Substitutions in a minibinder against a DUF2787 protein

Our target is a DUF2787 domain-containing protein from Geobacteraceae: MFLNTNNLPWLIAKELRTIIHSHISDRFTACVLTCESRLPTTGHCPAEIAIDTDGTIIFIASFPDTAASPGVTAEMSFDFVAREARYDGQGPVPLDGEQERFQAWERTFVASSLAGAYRVAVAPILELEERCE

Our starting design is a helical minibinder of 92 residues: PSKREMAEEARRLAEKVKRLGKEGDLEGLLEEAKEIHRLLLKAIRIDPSFKKVKYRLYRYVVQARRLLGNVPEKEKKEIAGGIYAILAEIAN

Co-folded model of the target and the binder:
């Protein structure tokens, strides 16, 4: 399965594509990549990346680096289908104007991933997709 | 299934989701999300615009899983309300 980036408002980094592809090959269901810090505390923000069966990136959420795992509230999130960005304590803003914030997160996330800082778990969003015949 | 049959099923699920939301039962809401997902897949075959509605369901499901156990009451209501709105769109 290849990522489908046709609906993204800007190009994602090649390194980000590669990281995501390394975890989702041969998936037949919508899934979430949960990126937890391997290190005790700080410096690496946990992340969730949700991907549909057709490779569409649904949303990306980043969490405070005060814990190794995603908490209750994302520090920032990018919803590529609704085309909204959300930041803790604020209402949503249009995604198109938030490229710089996304790219800053992207650079940090890629650097952390390449340094081996994350344990990545892949889980289905829902257990089964039913075929209609 | 006919558009009418799907609308009737969406209304039945919406009443169940409303009760589960009042009770704060996130596990029950997640279980019902499986049935709602099956209904959405059928709805998408009739009207592809429901694909965006499917993605809204996914966002609420992921949110609910993060929150299982110690969820503030406000967020439980937000999740149930969002799922209820999804079902209302299917029924109309």
């Amino acid at each position: 399965m290849f990522l489908n980036t046709n609906n993204l408002p800007w190009l994602i980094a090649k390194e980000l594509r590669t990281i995501i592809h390394s975890h989702i090959s041969d998936r037949f269901t919508a899934c979430v990549l949960t990126c937890e810090s391997r290190l005790p505390t700080t410096g690496h923000c946990p992340a969730e990346i949700a991907i549909d069966t057709d490779g569409t990136i649904i949303f990306i959420a980043s969490f405070p680096d005060t814990a190794a795992s995603p908490g209750v509230t994302a520090e920032m999130s990018f919803d590529f289908v609704a085309r909204e960005a959300r930041y803790d304590g604020q209402g949503p803003v249009p995604l198109d104007g938030e490229q710089e914030r996304f790219q800053a997160w992207e650079r940090t996330f890629v650097a952390s991933s390449l340094a081996g800082a994350y344990r990545v778990a892949v889980a289905p969003i829902l257990e089964l997709e039913e075929r209609c015949e | 299934p006919s558009k009418r049959e799907m609308a009737e099923e969406a209304r039945r699920l919406a009443e169940k989701v409303k009760r589960l939301g009042k009770e704060g039962d996130l596990e029950g809401l997640l279980e019902e999300a499986k049935e709602i997902h099956r209904l959405l897949l059928k709805a998408i075959r009739i009207d592809p615009s429901f694909k965006k509605v499917k993605y809204r369901l996914y966002r609420y499901v992921v949110q609910a899983r993060r929150l299982l156990g110690n969820v503030p009451e406000k967020e439980k209501k937000e999740i149930a309300g969002g799922i209820y709105a999804i079902l209302a769109e299917i029924a109309n």

The structures and binding effects here are all computed, so treat them as informed guesses rather than measurements.

Let's begin with the site, which the binder meets mostly through its third helix. In the middle, binder Tyr58, Val61 and Val62 cover a hydrophobic patch formed by target Ala30, Ile58, Phe59, Ile125 and Leu126. Toward one end, binder Lys51, Lys54 and Tyr55 face an acidic target loop carrying Asp52 and Asp54. Further along, binder Arg59 and Arg66 form salt bridges with target Asp79 and Glu48, respectively. The second helix adds contacts with the target's C-terminal stretch.

Each mutant is made from the best design so far, which I'll call the incumbent.

If we make Arg45→Lys + Arg65→Asp, binding is predicted to be comparable. Binder position 45 lets go of target Cys132, and position 65 loses its hydrogen bonds to the backbone of target Pro124 and Ile125. Meanwhile binder Arg66 picks up target Pro70 and Gly71, which may compensate. A tie leaves the incumbent in place.

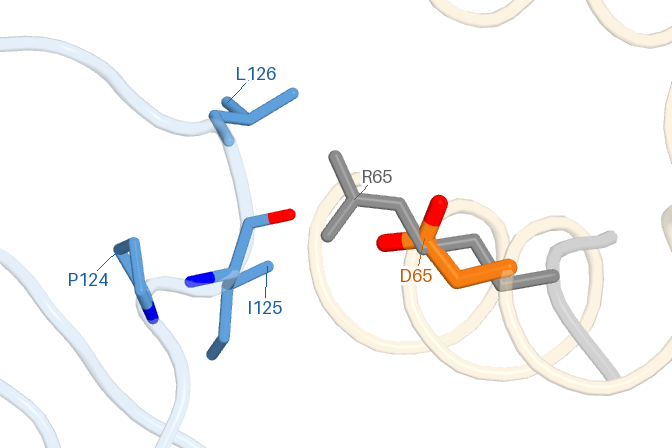
Arg65→Asp near target Pro124, Ile125 and Leu126, with the old side chain gray, the new one orange and target residues blue. Each close-up shows one of several predicted models, with close polar atoms joined by dashes; the text follows the consensus of the predictions, so the two can differ.

Built from the same incumbent, Ala33→Val + Glu75→Asp is predicted to be the weaker binder. Valine rests against target Leu126, which alanine only grazed, while the shorter acid still brushes target Val72 but no longer Thr73. These small shifts don't explain the loss, and we can't assign it to either substitution.

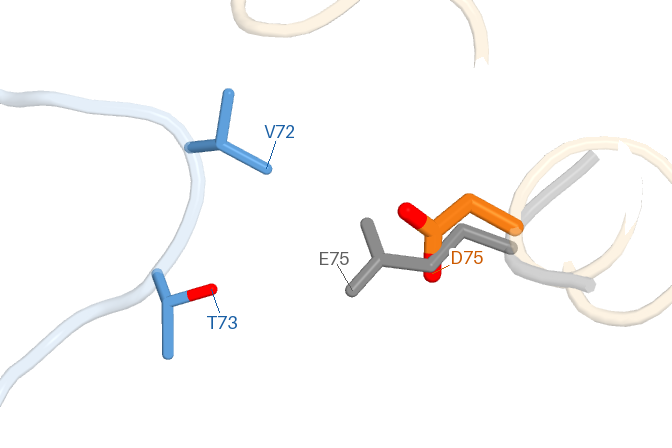
Glu75→Asp beside target Val72 and Thr73.

For Tyr58→Ile, the computed verdict is detrimental. The binder's tyrosine spans target Ala30, Ile58, Ile125 and Leu126, and with isoleucine there is no trustworthy placement of the binder. Hydrophobicity alone seems insufficient here, perhaps because a short, branched side chain can't cover what the ring does.

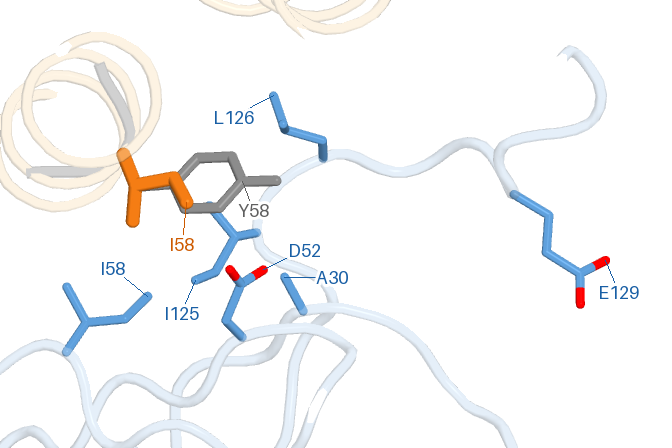
Tyr58→Ile among target Ala30, Ile58, Ile125 and Leu126.

With Arg45→Lys alone, predicted binding strength seems level with the incumbent. The contact with target Cys132 goes again, as does the salt bridge from binder Lys34 to target Glu127. Apparently neither contributes much.

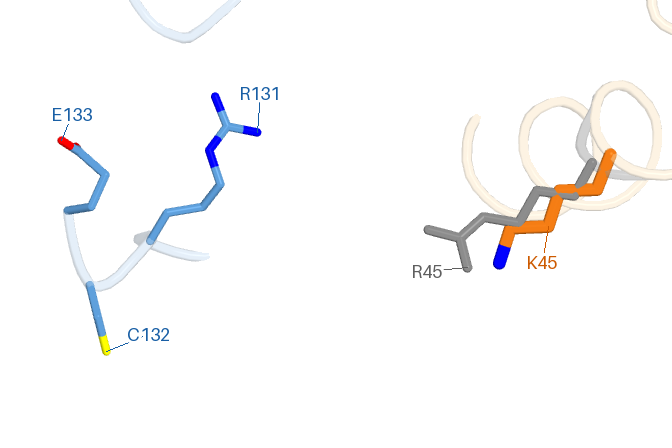
Arg45→Lys near target Arg131, Cys132 and Glu133.

Leu57→Lys, in summary, is a large predicted setback. The binder's leucine only skims target Leu126, yet with lysine the arrangement of the complex becomes uncertain. Direct contact doesn't account for that. Possibly the leucine supports the binder's own helical packing, where a charge would be costly.

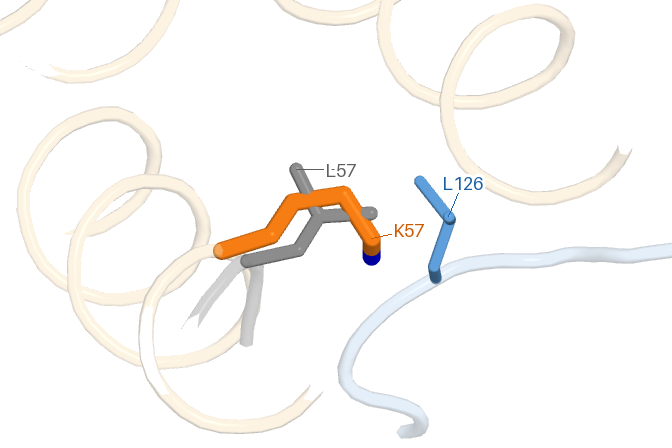
Leu57→Lys with target Leu126.

Compared with the incumbent, Tyr55→Trp produces equivalent modelled binding. Tryptophan keeps the hydrogen bond to target Asp52 and the packing against target Asp52, Ile58 and Val81. It also reaches target Thr56, while binder Lys34 parts from target Glu127. The larger ring appears to do much the same job, and we keep the starting design.

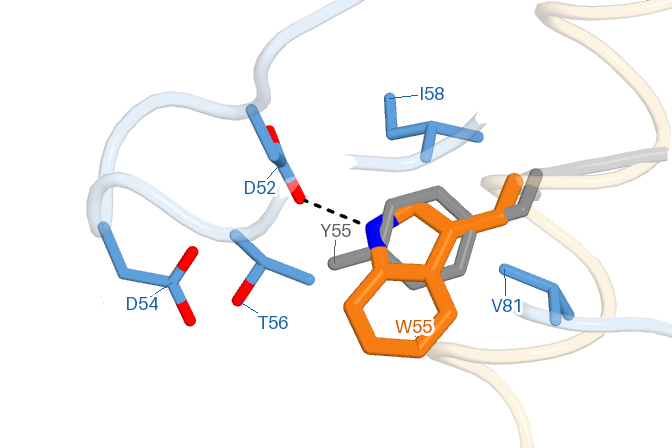
Tyr55→Trp among target Asp52, Thr56, Ile58 and Val81.

If we make Tyr55→Lys + Tyr58→Lys, binding is expected to be poorer. Both new lysines form salt bridges with target Asp52, and the one at 55 also pairs with target Asp54. But binder Lys51 and Lys54 lose their own bridges to those acids. The newcomers may simply be competing for partners already taken, while position 58 also gives up its ring on the hydrophobic patch.

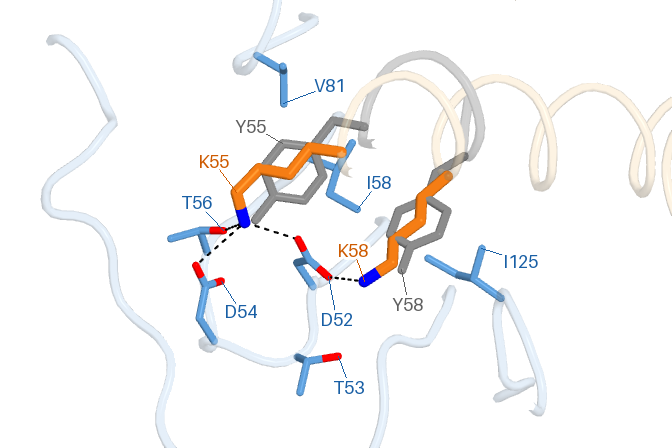
Tyr55→Lys + Tyr58→Lys with target Asp52, Asp54, Thr56, Ile58, Val81 and Ile125.

Built from the incumbent, Tyr55→Glu is predicted to be the stronger binder. That may surprise you, since glutamate loses the hydrogen bond to target Asp52 and brings a negative charge close to target Asp52 and Asp54. It does preserve the packing on target Asp52, Ile58 and Val81, though, and binder Lys51 gains a salt bridge to target Asp52 and a hydrogen bond to target Thr56. One reading is that glutamate, a helical turn from that lysine, helps position it, whereas lysine at 55 competed with it. This mutant becomes the incumbent.

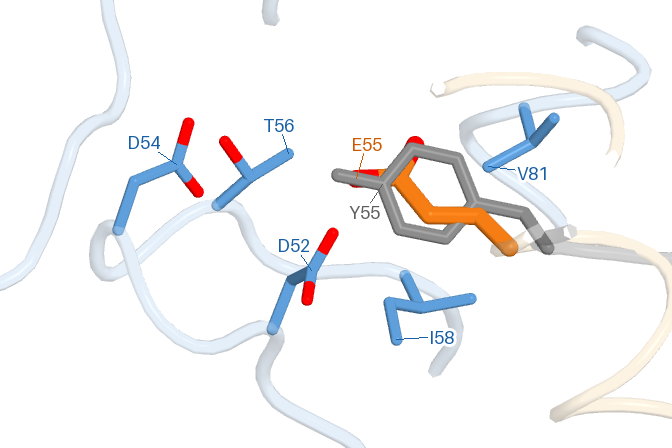
Tyr55→Glu among target Asp52, Asp54, Thr56, Ile58 and Val81.

For Arg65→Lys, the computed verdict is inconsequential. In this incumbent the arginine donates a hydrogen bond to the backbone of target Pro124, and lysine donates one to target Ile125 instead. Trading one backbone partner for its neighbor looks like an even exchange.

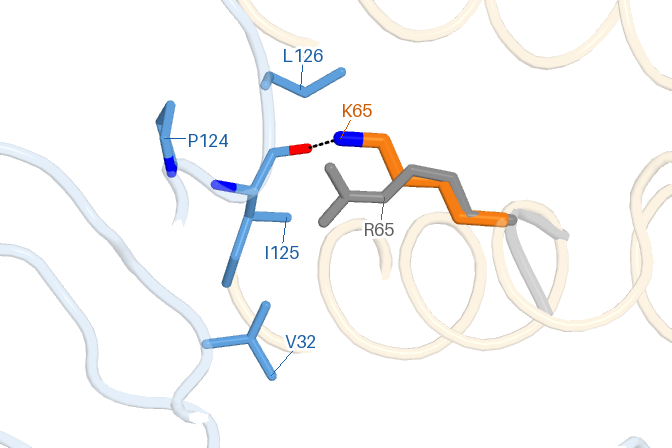
Arg65→Lys beside target Val32, Pro124, Ile125 and Leu126.

With Arg45→Lys + Val71→Ala, predicted binding strength is far higher than the incumbent's. Neither position holds a lasting contact with the target, before or after. What changes is binder Arg66, which now lies against target Pro70 and Gly71 and hydrogen-bonds to the backbone of target Val72. Binder position 71 is in the loop after the third helix, so a smaller residue there might let that end settle closer. Arg45→Lys was neutral earlier, but on a different background, and we haven't seen Val71→Ala alone, so the credit belongs to the pair. Both join Glu55 in the new incumbent.

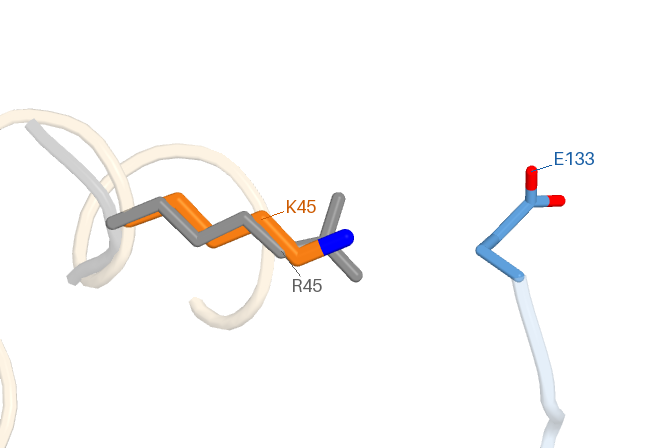
Arg45→Lys with target Glu133.

Lys34→Trp + Arg65→Asp amounts to a large predicted setback. In the incumbent, binder Lys34 leans on target Leu128, while binder Arg65 bonds to the backbone of target Pro124 and Ile125 and pairs with target Glu127. The mutant can't be placed reliably. Aspartate at 65 was tolerated earlier, which casts suspicion on the bulky tryptophan, but the arginine has since acquired that salt bridge, so either substitution could be responsible.

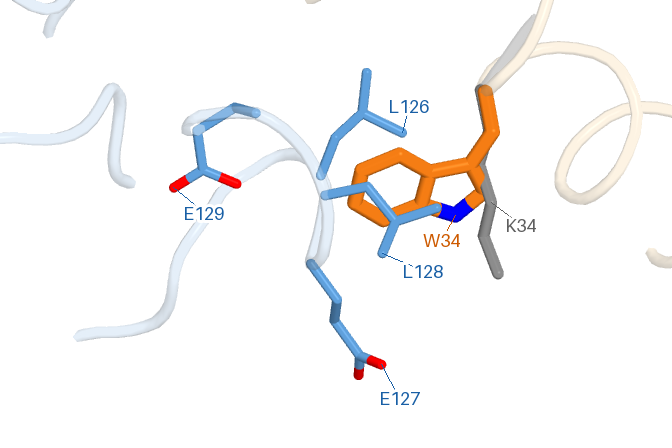
Lys34→Trp, laid onto the earlier design's pose, near target Leu126, Glu127, Leu128 and Glu129.

Set against the incumbent, Val62→Ile + Leu67→Ala gives equivalent modelled binding. Isoleucine covers target Val32, Phe59 and Ile125 just as valine did, while alanine retains only a trace of leucine's contact with target Val72. Binder Arg66 shifts its packing from target Pro70 and Gly71 onto that same Val72, perhaps making up the difference. We carry neither substitution forward.

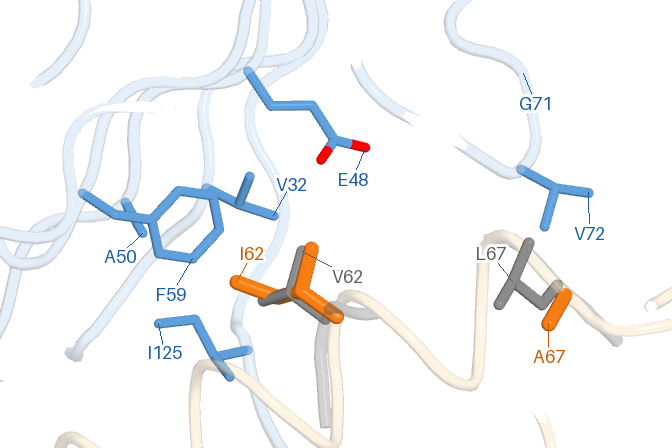
Val62→Ile + Leu67→Ala with target Val32, Phe59, Gly71, Val72 and Ile125.

If we make Leu41→Tyr, binding is expected to be comparable. This leucine, on the binder's second helix, hardly reaches target Glu129, and tyrosine finds no stable partner. There seems to be little at stake.

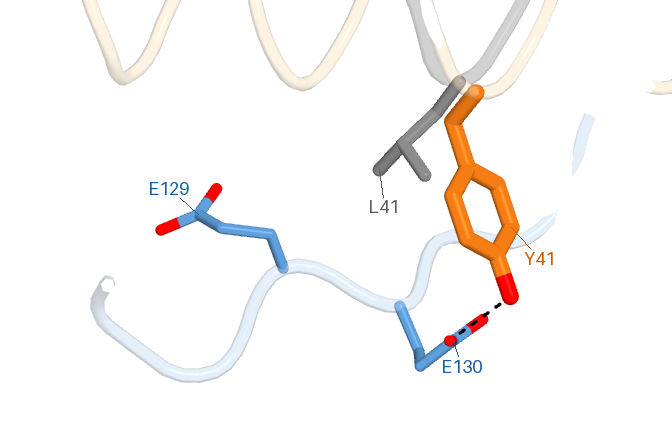
Leu41→Tyr near target Glu129 and Glu130.

Built from the incumbent, Glu75→Ser is predicted to bind neither more strongly nor more weakly. On the binder's fourth helix, serine gives up glutamate's faint contact with target Val72 and Thr73. Binder Arg66 also loses its hold on target Pro70, Gly71 and Val72, while binder Leu67 gains target Gly71. That should make us cautious about attributing the earlier large gain to those arginine contacts alone.

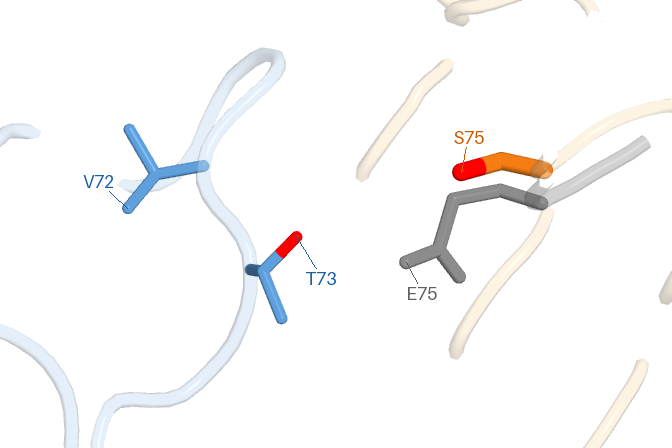
Glu75→Ser beside target Val72 and Thr73.

For Pro72→His, the computed verdict is again inconsequential. The binder's loop proline sits against target Val72, whereas histidine makes no consistent contact, and a salt bridge between binder Glu78 and target Arg86 also disappears. These outlying interactions appear dispensable.

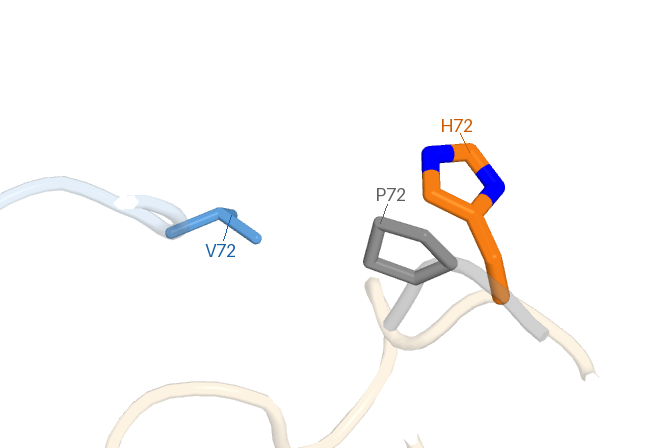
Binder Pro72→His with target Val72.

With Ala33→Leu + Leu41→Ile, predicted binding strength seems lower than the incumbent's. Binder position 33 still only grazes target Leu126, and position 41 loses its marginal contact with target Glu129, so the contacts explain little. Both mutants that enlarge binder Ala33 fare worse, which hints at limited room, although each carries a second substitution.

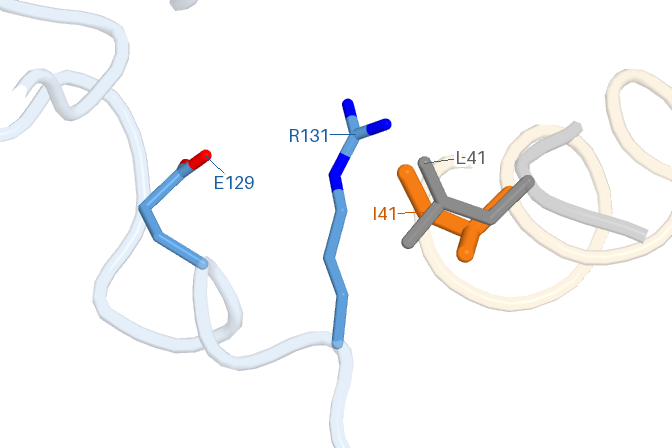
Leu41→Ile near target Glu129 and Arg131.

Leu41→Ala, in short, is a neutral change in the prediction. The slight contact with target Glu129 goes, as does that of binder Arg66 with target Pro70. Since alanine and tyrosine are both accepted, size at position 41 appears to matter little.

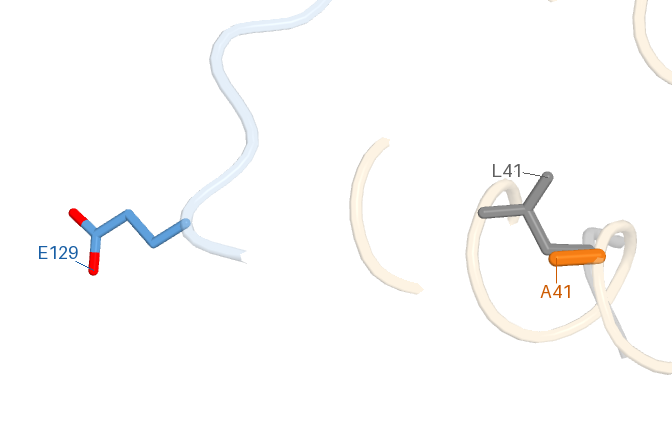
Leu41→Ala with target Glu129.

Compared with the incumbent, Tyr58→Phe + Arg66→Leu produces far looser modelled binding, and no dependable bound arrangement emerges. Phenylalanine retains the ring that covered the hydrophobic patch but lacks the hydroxyl. Leucine can supply neither arginine's salt bridge to target Glu48 nor its hydrogen bond to the backbone of target Val72. The second change is chemically more drastic, but this mutant can't separate them.

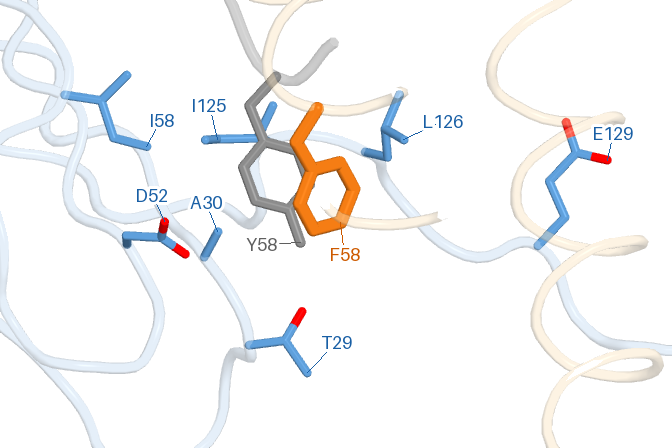
Tyr58→Phe among target Ala30, Asp52, Ile58, Ile125 and Leu126.

If we make Tyr58→Pro + Val61→Leu, binding is predicted to be far poorer. Both positions lose target Leu126, and position 58 loses target Ala30 as well. Binder Lys51 also lets go of target Asp52 and Thr56. Proline lacks the backbone hydrogen-bond donor that a helix relies on, so it may distort the third helix besides covering less surface, though the leucine could contribute too.

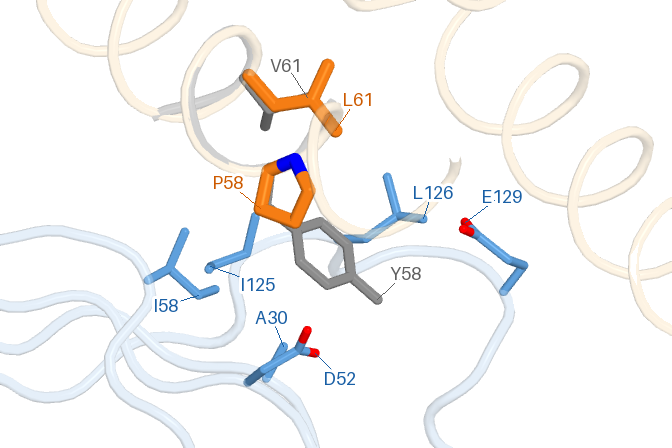
Tyr58→Pro + Val61→Leu with target Ala30, Asp52, Ile58, Ile125 and Leu126.

The best design overall therefore carries Arg45→Lys + Tyr55→Glu + Val71→Ala. It has a confidently modelled interface and is predicted to bind far better than the start. Here is its sequence: PSKREMAEEARRLAEKVKRLGKEGDLEGLLEEAKEIHRLLLKAIKIDPSFKKVKERLYRYVVQARRLLGNAPEKEKKEIAGGIYAILAEIAN

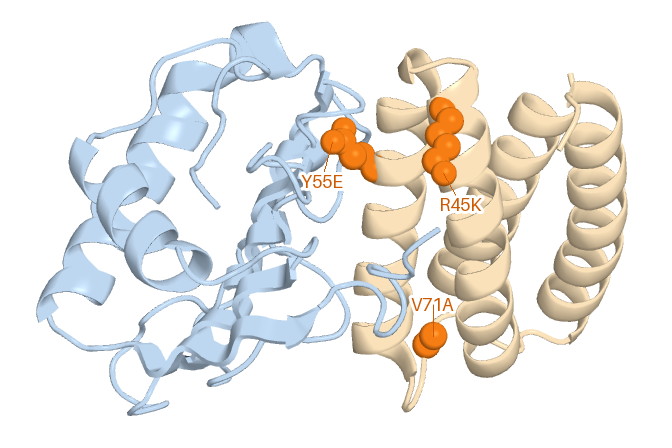
The whole final complex, with the target pale blue, the binder pale orange and the side chains from Arg45→Lys + Tyr55→Glu + Val71→Ala as orange spheres.

So what does this target want from a binder? The predictions favor an intact helix with a hydrophobic center and charged flanks. In the center, they favor binder Tyr58, with valine at 61 and valine or isoleucine at 62, over the patch around target Ile58, Phe59, Ile125 and Leu126. At the target's acidic loop, they favor binder lysines at 51 and 54, accompanied by glutamate at 55. Further along, the best design keeps binder Arg59 and Arg66 opposite target Asp79 and Glu48, and position 65 reaches the target backbone with either arginine or lysine. Binder Ala71 together with Lys45 is strongly favored, although neither steadily touches the target.

Binder positions 41, 72 and 75 leave some freedom. The predictions argue against lysine in place of binder Leu57, and against replacing binder Tyr58, since every mutant that does so fares worse. More tentatively, because the evidence comes from paired substitutions, they also discourage enlarging binder Ala33, combining tryptophan at 34 with aspartate at 65, removing binder Arg66, or crowding more lysines against the target's acidic loop.